A glutamate on one of the target's helices stands out at this site, a negative charge beside a patch of leucines and valines. The target is an AbiEi antitoxin C-terminal domain-containing protein from Mycobacteriales, possibly a single domain of it, and the binder is a nanobody. All structures and outcomes here are computed, and none is measured.

Target sequence: MASYTHSRMRQGRDLVVDPQSHAGEVARFLNHVVRGPGRQDCWLWTGAIGSDGYGRFALRRGGWRQVGMVRPSRYALALALAGQPLPGEVRALHECDVTLCVRVVTEQELVAGVRPHVTAGTQRENMEQMVARGRGGGRPRLIARGAGLRARRERALALREAVRSGWDSAAVEEAMLGGQPRLW

Starting nanobody: QVQLQQSGGGLVQAGGSLRLSCAASGRTSDISAIGWFRQAPGKEREFVGGIIRSIRLITYADSVRGRFTISRDDAKATVYLQMNSLKPEDTAVYYCATALGPGRIDREENYDIWGQGTQVTVSS

Numbering runs sequentially along each chain, without an antibody scheme. The starting nanobody is the first working design. In its CDR2 loop, R53 forms a salt bridge with that glutamate, target E107, while I55 and L57 meet the hydrophobic patch. Its CDR3 lies against target Q84.

## Trial 1

What happens with I55→V/I105→L in the nanobody?

Result: The variant ranks far worse. In CDR2, I55 rests against target L77 and shares a backbone hydrogen bond with target A120, while I105 in CDR3 bonds through its backbone to target Q84. The variant has no reliably modelled complex, and the two mutations cannot be separated.

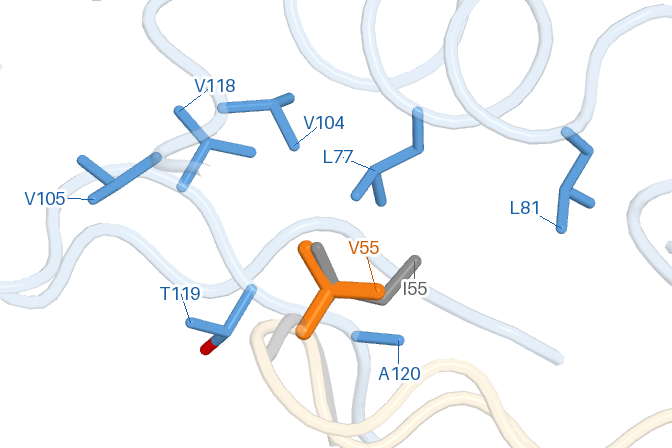
I55→V is shown near target L77, L81 and A120, with the old side chain gray, the new one orange and target residues blue. Here and below, any dashes link polar atoms that lie close in one sampled model; the description keeps to bonds found in a majority of the models.

## Trial 2

How does L57→F/R104→T fare?

Result: Computed binding goes down sharply. Beforehand, L57 in CDR2 nestles among target L81, L86, V90 and A120, and R104 in CDR3 meets target Q84. A phenyl ring may crowd the leucine's space, or threonine may be too short, but the new contacts are too uncertain to tell.

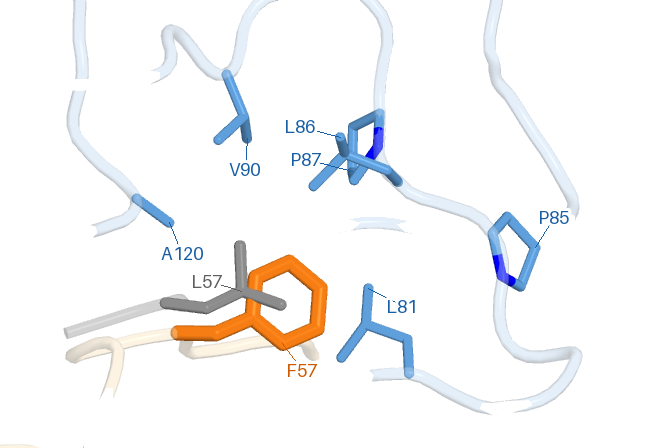
L57→F is shown among target L81, L86, V90 and A120.

## Trial 3

What does I52→V/I55→M do in CDR2?

Result: It ranks better and becomes the working design. Binder position 52 only grazes target L81, before and after. M55 keeps the isoleucine's contacts with target L77 and A120 and adds target L81 and V104. Binder R56 also gains contact with target T119, and binder R104 with target G83. The longer, flexible methionine plausibly fills the hydrophobic patch better, though neither mutation is tested alone.

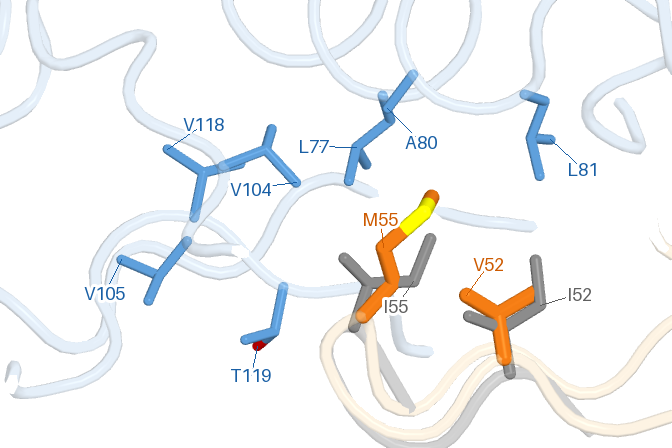
I52→V/I55→M is shown with target L77, A80, L81 and V104.

## Trial 4

Where does S54→F/L57→K/I105→T/D106→T rank?

Result: Far worse than the working design. There, binder S54 fits against target V105, T106 and E107, L57 sits in the hydrophobic patch, and I105 and D106 meet target Q84. The variant cannot be placed with confidence. A bulky ring at 54 and a charge at 57 are both plausible causes.

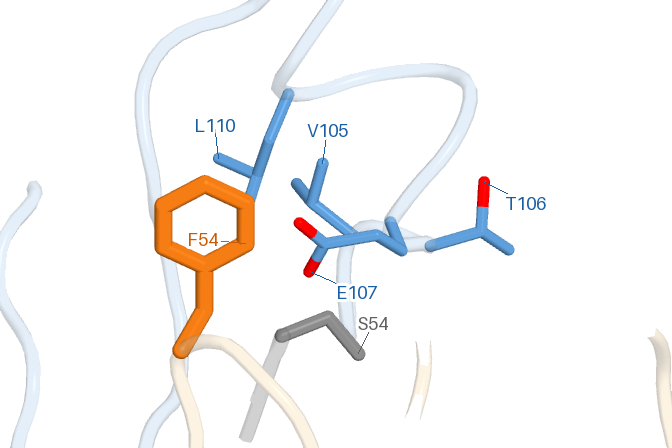
S54→F is laid onto the earlier pose beside target V105, T106 and E107.

## Trial 5

What about R104→T alone?

Result: It is predicted to diminish binding greatly. The CDR3 arginine lies along target A82, G83 and Q84, and with threonine no dependable pose emerges. A short, branched side chain probably cannot cover this loop, which could also account for trial 2.

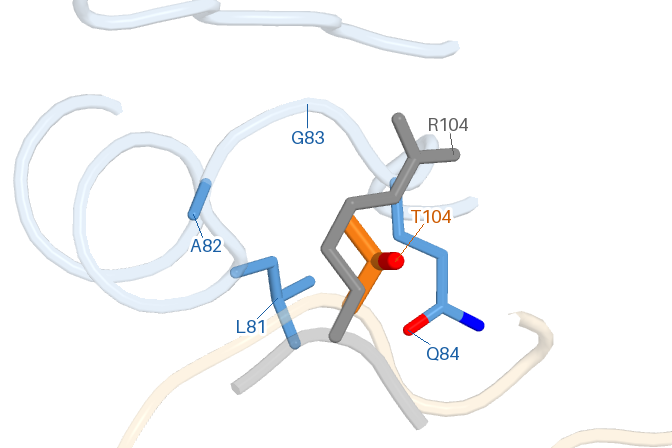
R104→T is shown by target A82, G83 and Q84.

## Trial 6

How does the design respond to R53→H/I105→L?

Result: Computed binding goes far down. Binder R53 pairs with target E107 and I105 bonds to target Q84, but their replacements cannot be reliably located. Histidine, shorter and mostly neutral, would be a poor substitute in a salt bridge, although this trial does not isolate it.

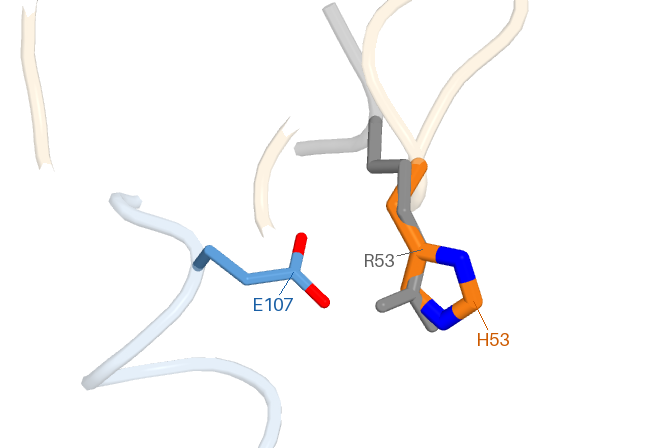
R53→H is laid onto the earlier pose next to target E107.

## Trial 7

What comes of I31→A/S54→N/T59→Y/P102→L?

Result: The set is predicted to boost binding greatly, and all four mutations enter the working design. In CDR2, where threonine only skims the target, Y59 presses against target Q84 and hydrogen bonds to the backbone of target P85. N54 retains serine's hydrogen bonds to target V105 and E107. A31 in CDR1 stays marginal, and L102 in CDR3 just reaches target A80.

The pose shifts, bringing binder S29, V52 and I105 against target V111, L81 and Q84, respectively. Binder S32 loses its packing with target E107, M55 its backbone bond to target A120, and R56 its salt bridge to target E95. Tyrosine's reach is an appealing explanation, but the credit belongs to the set.

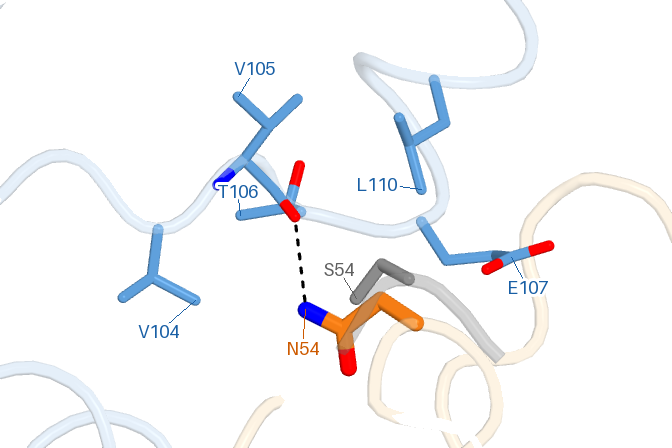
S54→N is shown with target V105, T106 and E107.

## Trial 8

Does R53→G change anything?

Result: The variant ranks far worse. Glycine gives up the salt bridge and scarcely contacts target E107, and neighbouring N54 loses its backbone bond to that residue. A new hydrogen bond from binder R104 to target Q84 does not compensate. The charge pair appears important, and glycine may also loosen CDR2.

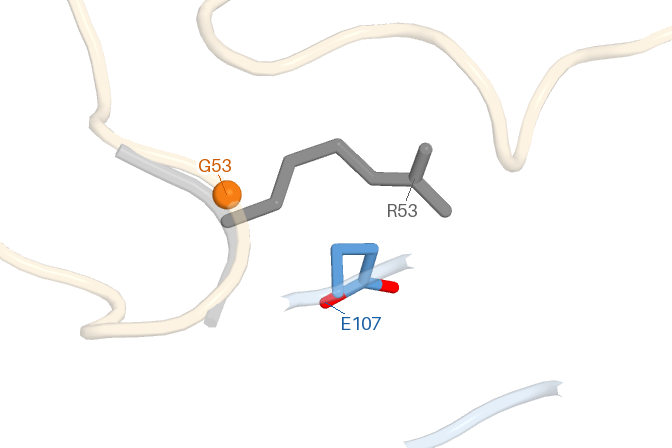
R53→G is shown opposite target E107.

## Trial 9

What is the effect of A31→L/R53→Y/R56→K/Y59→N?

Result: Computed binding goes down steeply, with no trustworthy pose. Binder A31 and R56 have little contact to lose. Tyrosine at 53, however, offers target E107 no positive charge, and asparagine at 59 has no ring to lay against target Q84, making these the likelier causes.

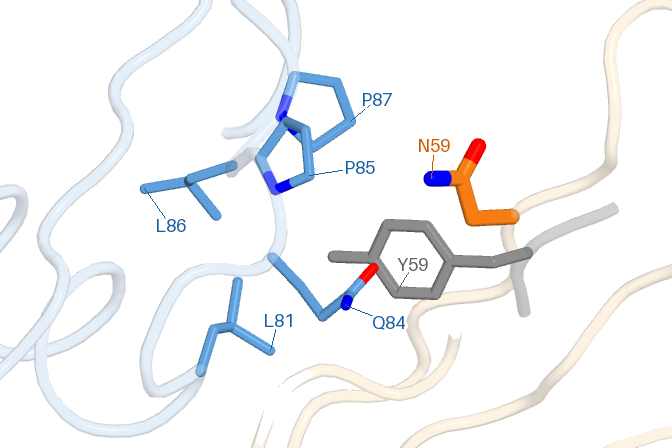
Y59→N is shown near target Q84, P85 and P87.

## Trial 10

How does S29→F/A31→I/S32→A/Y59→T compare?

Result: It ranks far worse. In CDR1, F29 only brushes target V111, which serine meets closely, while positions 31 and 32 stay peripheral. T59 loses tyrosine's packing with target Q84 and its bond to target P85. The pose shifts, restoring older links to target A120 and E95 but losing packing at target A80, L81 and G83. This fits a useful role for Y59 without proving it.

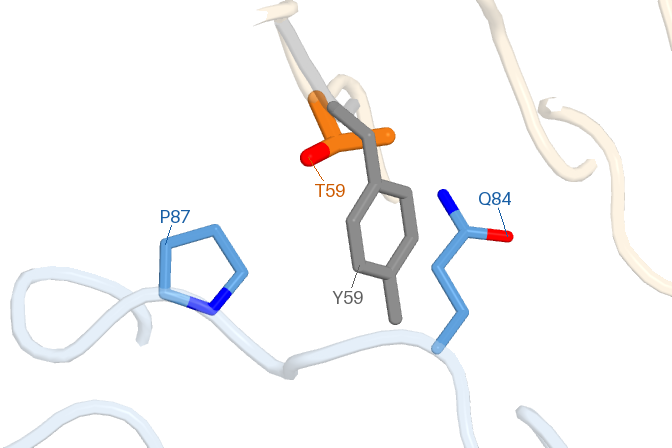
Y59→T is shown by target Q84 and P87, with the old binder laid onto the new pose.

## Trial 11

What follows from R53→E/Y59→L/R104→K/D106→L?

Result: Together they are predicted to diminish binding severely. The original residues meet target E107 and the target loop from G83 to P85, with D106 hardly involved. The new arrangement is uncertain, but glutamate at 53 would be expected to repel target E107, and leucine at 59 lacks tyrosine's hydrogen-bonding hydroxyl.

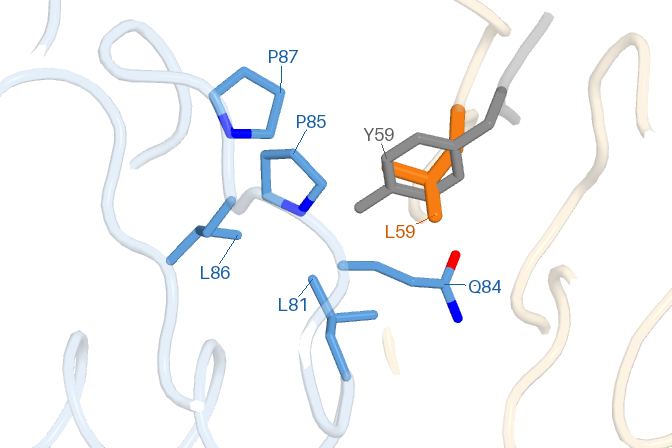
Y59→L is shown alongside target Q84, P85 and P87.

## Trial 12

What does L100→V do in CDR3?

Result: Computed binding stays about the same, and the working design keeps leucine. Both residues hydrogen bond to target Q108 through their backbone, which probably explains why a shorter side chain matters little.

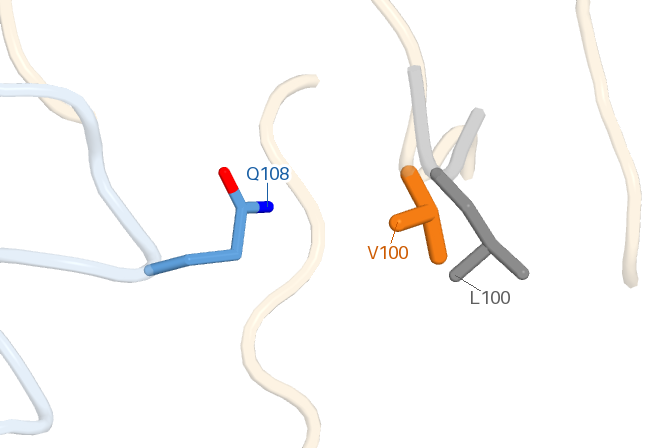
L100→V is shown beside target Q108.

## Trial 13

What about I105→L alone?

Result: Computed binding goes up, and the mutation joins the working design. Like isoleucine, leucine rests against target Q84 and bonds to it through the backbone. The added contact is elsewhere, between binder L100 and target Q108, so the different branching may let CDR3 settle better. The losses in trials 1 and 6 may therefore stem from the partner mutations, though those trials build on earlier designs.

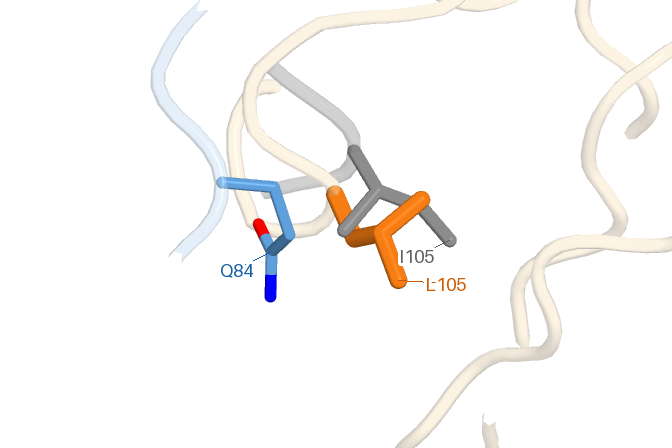
I105→L is shown next to target Q84.

## Trial 14

Where does S32→I/R53→S/N54→T/L57→G land?

Result: It ranks far worse. In the working design, S32 hydrogen bonds to target Q108, R53 and N54 hold target E107, and L57 meets target L81, V90 and A120. The variant yields no convincing complex, perhaps because it removes polar and hydrophobic anchors together.

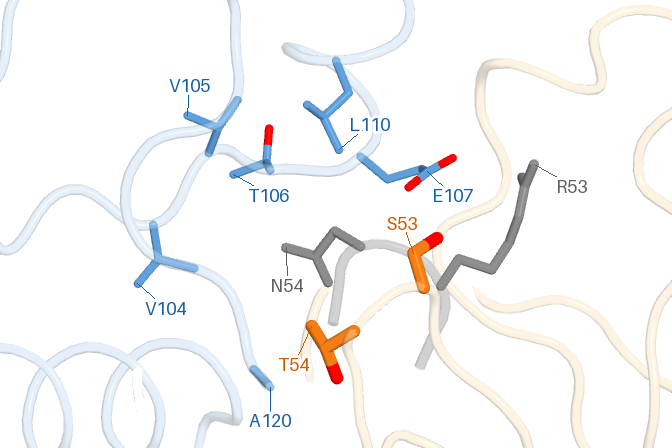
R53→S/N54→T is laid onto the earlier pose near target V105, T106 and E107.

## Trial 15

How does A31→R/M55→G/L102→I/G103→L turn out?

Result: Computed binding goes down heavily, and the pose is unresolved. Binder positions 31, 102 and 103 make only glancing contacts beforehand, whereas M55 covers target L77, A80 and L81. Glycine would leave that patch bare, though added bulk at 31 or 103 could also interfere.

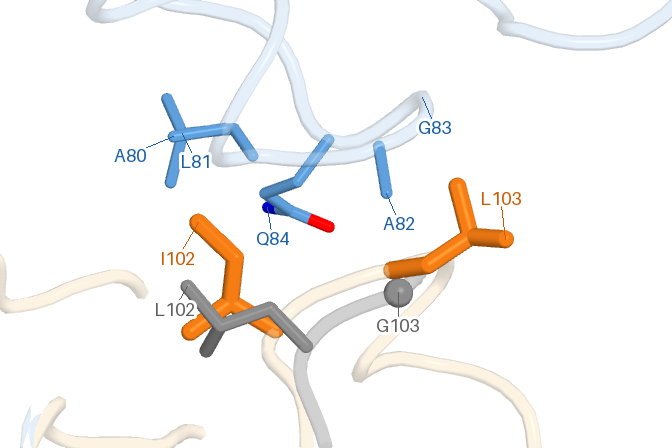
L102→I/G103→L is laid onto the earlier pose along target A80 to Q84.

## Trial 16

What happens with R56→Q/G103→D?

Result: The pair ranks far worse and gives no reliable pose. Binder R56 has no stable target partner by now, and G103 merely skirts target L81, A82 and Q84, so the contacts do not explain the loss. CDR3 may need glycine's small size or backbone freedom.

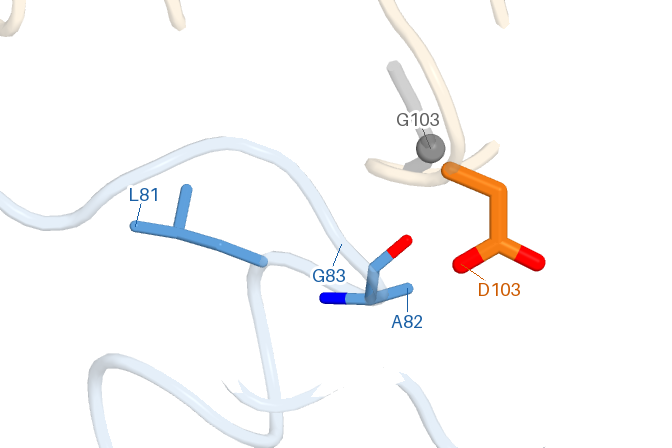
G103→D is laid onto the earlier pose by target L81, A82 and G83.

## Trial 17

How does S32→K/R104→K fare?

Result: It is predicted to diminish binding substantially. K32 loses serine's hydrogen bond to target Q108, and K104 only grazes target G83, where arginine lies snugly. The pose shifts, costing binder D30 and L100 their backbone bonds to target Q108, and N54 its backbone bond to target E107. Lysine may be too long at 32 or a poor match for arginine's flat tip at 104.

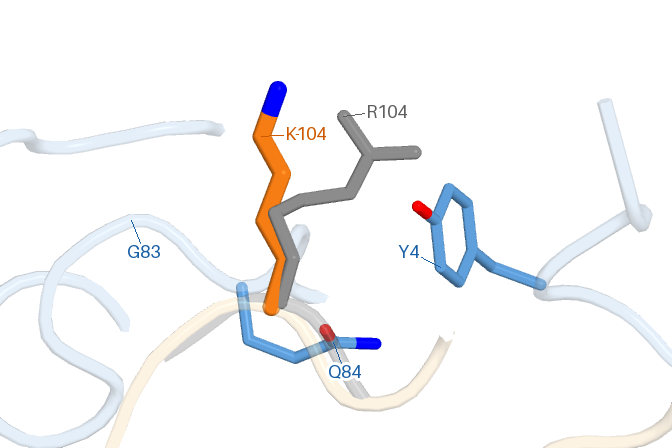
R104→K is shown with target Y4, G83 and Q84, the old binder laid onto the new pose.

## What does this target want?

The best design comes from trial 13 and ranks far better than the start. It carries I31→A/I52→V/S54→N/I55→M/T59→Y/P102→L/I105→L.

Final nanobody: QVQLQQSGGGLVQAGGSLRLSCAASGRTSDASAIGWFRQAPGKEREFVGGIVRNMRLIYYADSVRGRFTISRDDAKATVYLQMNSLKPEDTAVYYCATALGLGRLDREENYDIWGQGTQVTVSS

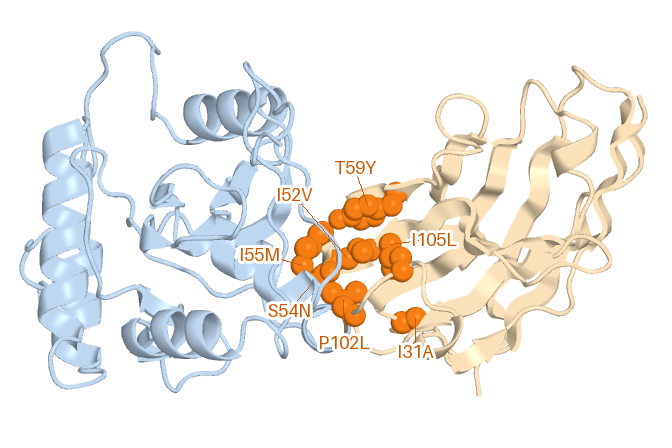
The whole final complex shows the target in pale blue and the binder in pale orange, with side chains that differ from the start as orange spheres.

The predictions favor an interface centred on CDR2, with arginine at 53 to pair with target E107 and a compact polar residue at 54 to bond to the nearby target backbone. They favor flexible or aliphatic hydrophobic side chains, M55 and L57, on the patch around target L81, and tyrosine at 59 along target Q84 to P87. Support for N54, M55, L57 and Y59 comes only from combined mutations.

In CDR3, the predictions prefer arginine at 104 and leucine at 105 against target G83 and Q84. Binder D30, S32 and L100 hold target Q108, with valine also tolerated at 100. The clearest things to avoid are R53→G and R104→T, each very costly alone. Less certainly, the predictions disfavor shrinking binder positions 55 or 59, putting a ring, a charge or glycine at 57, and enlarging S32 or G103.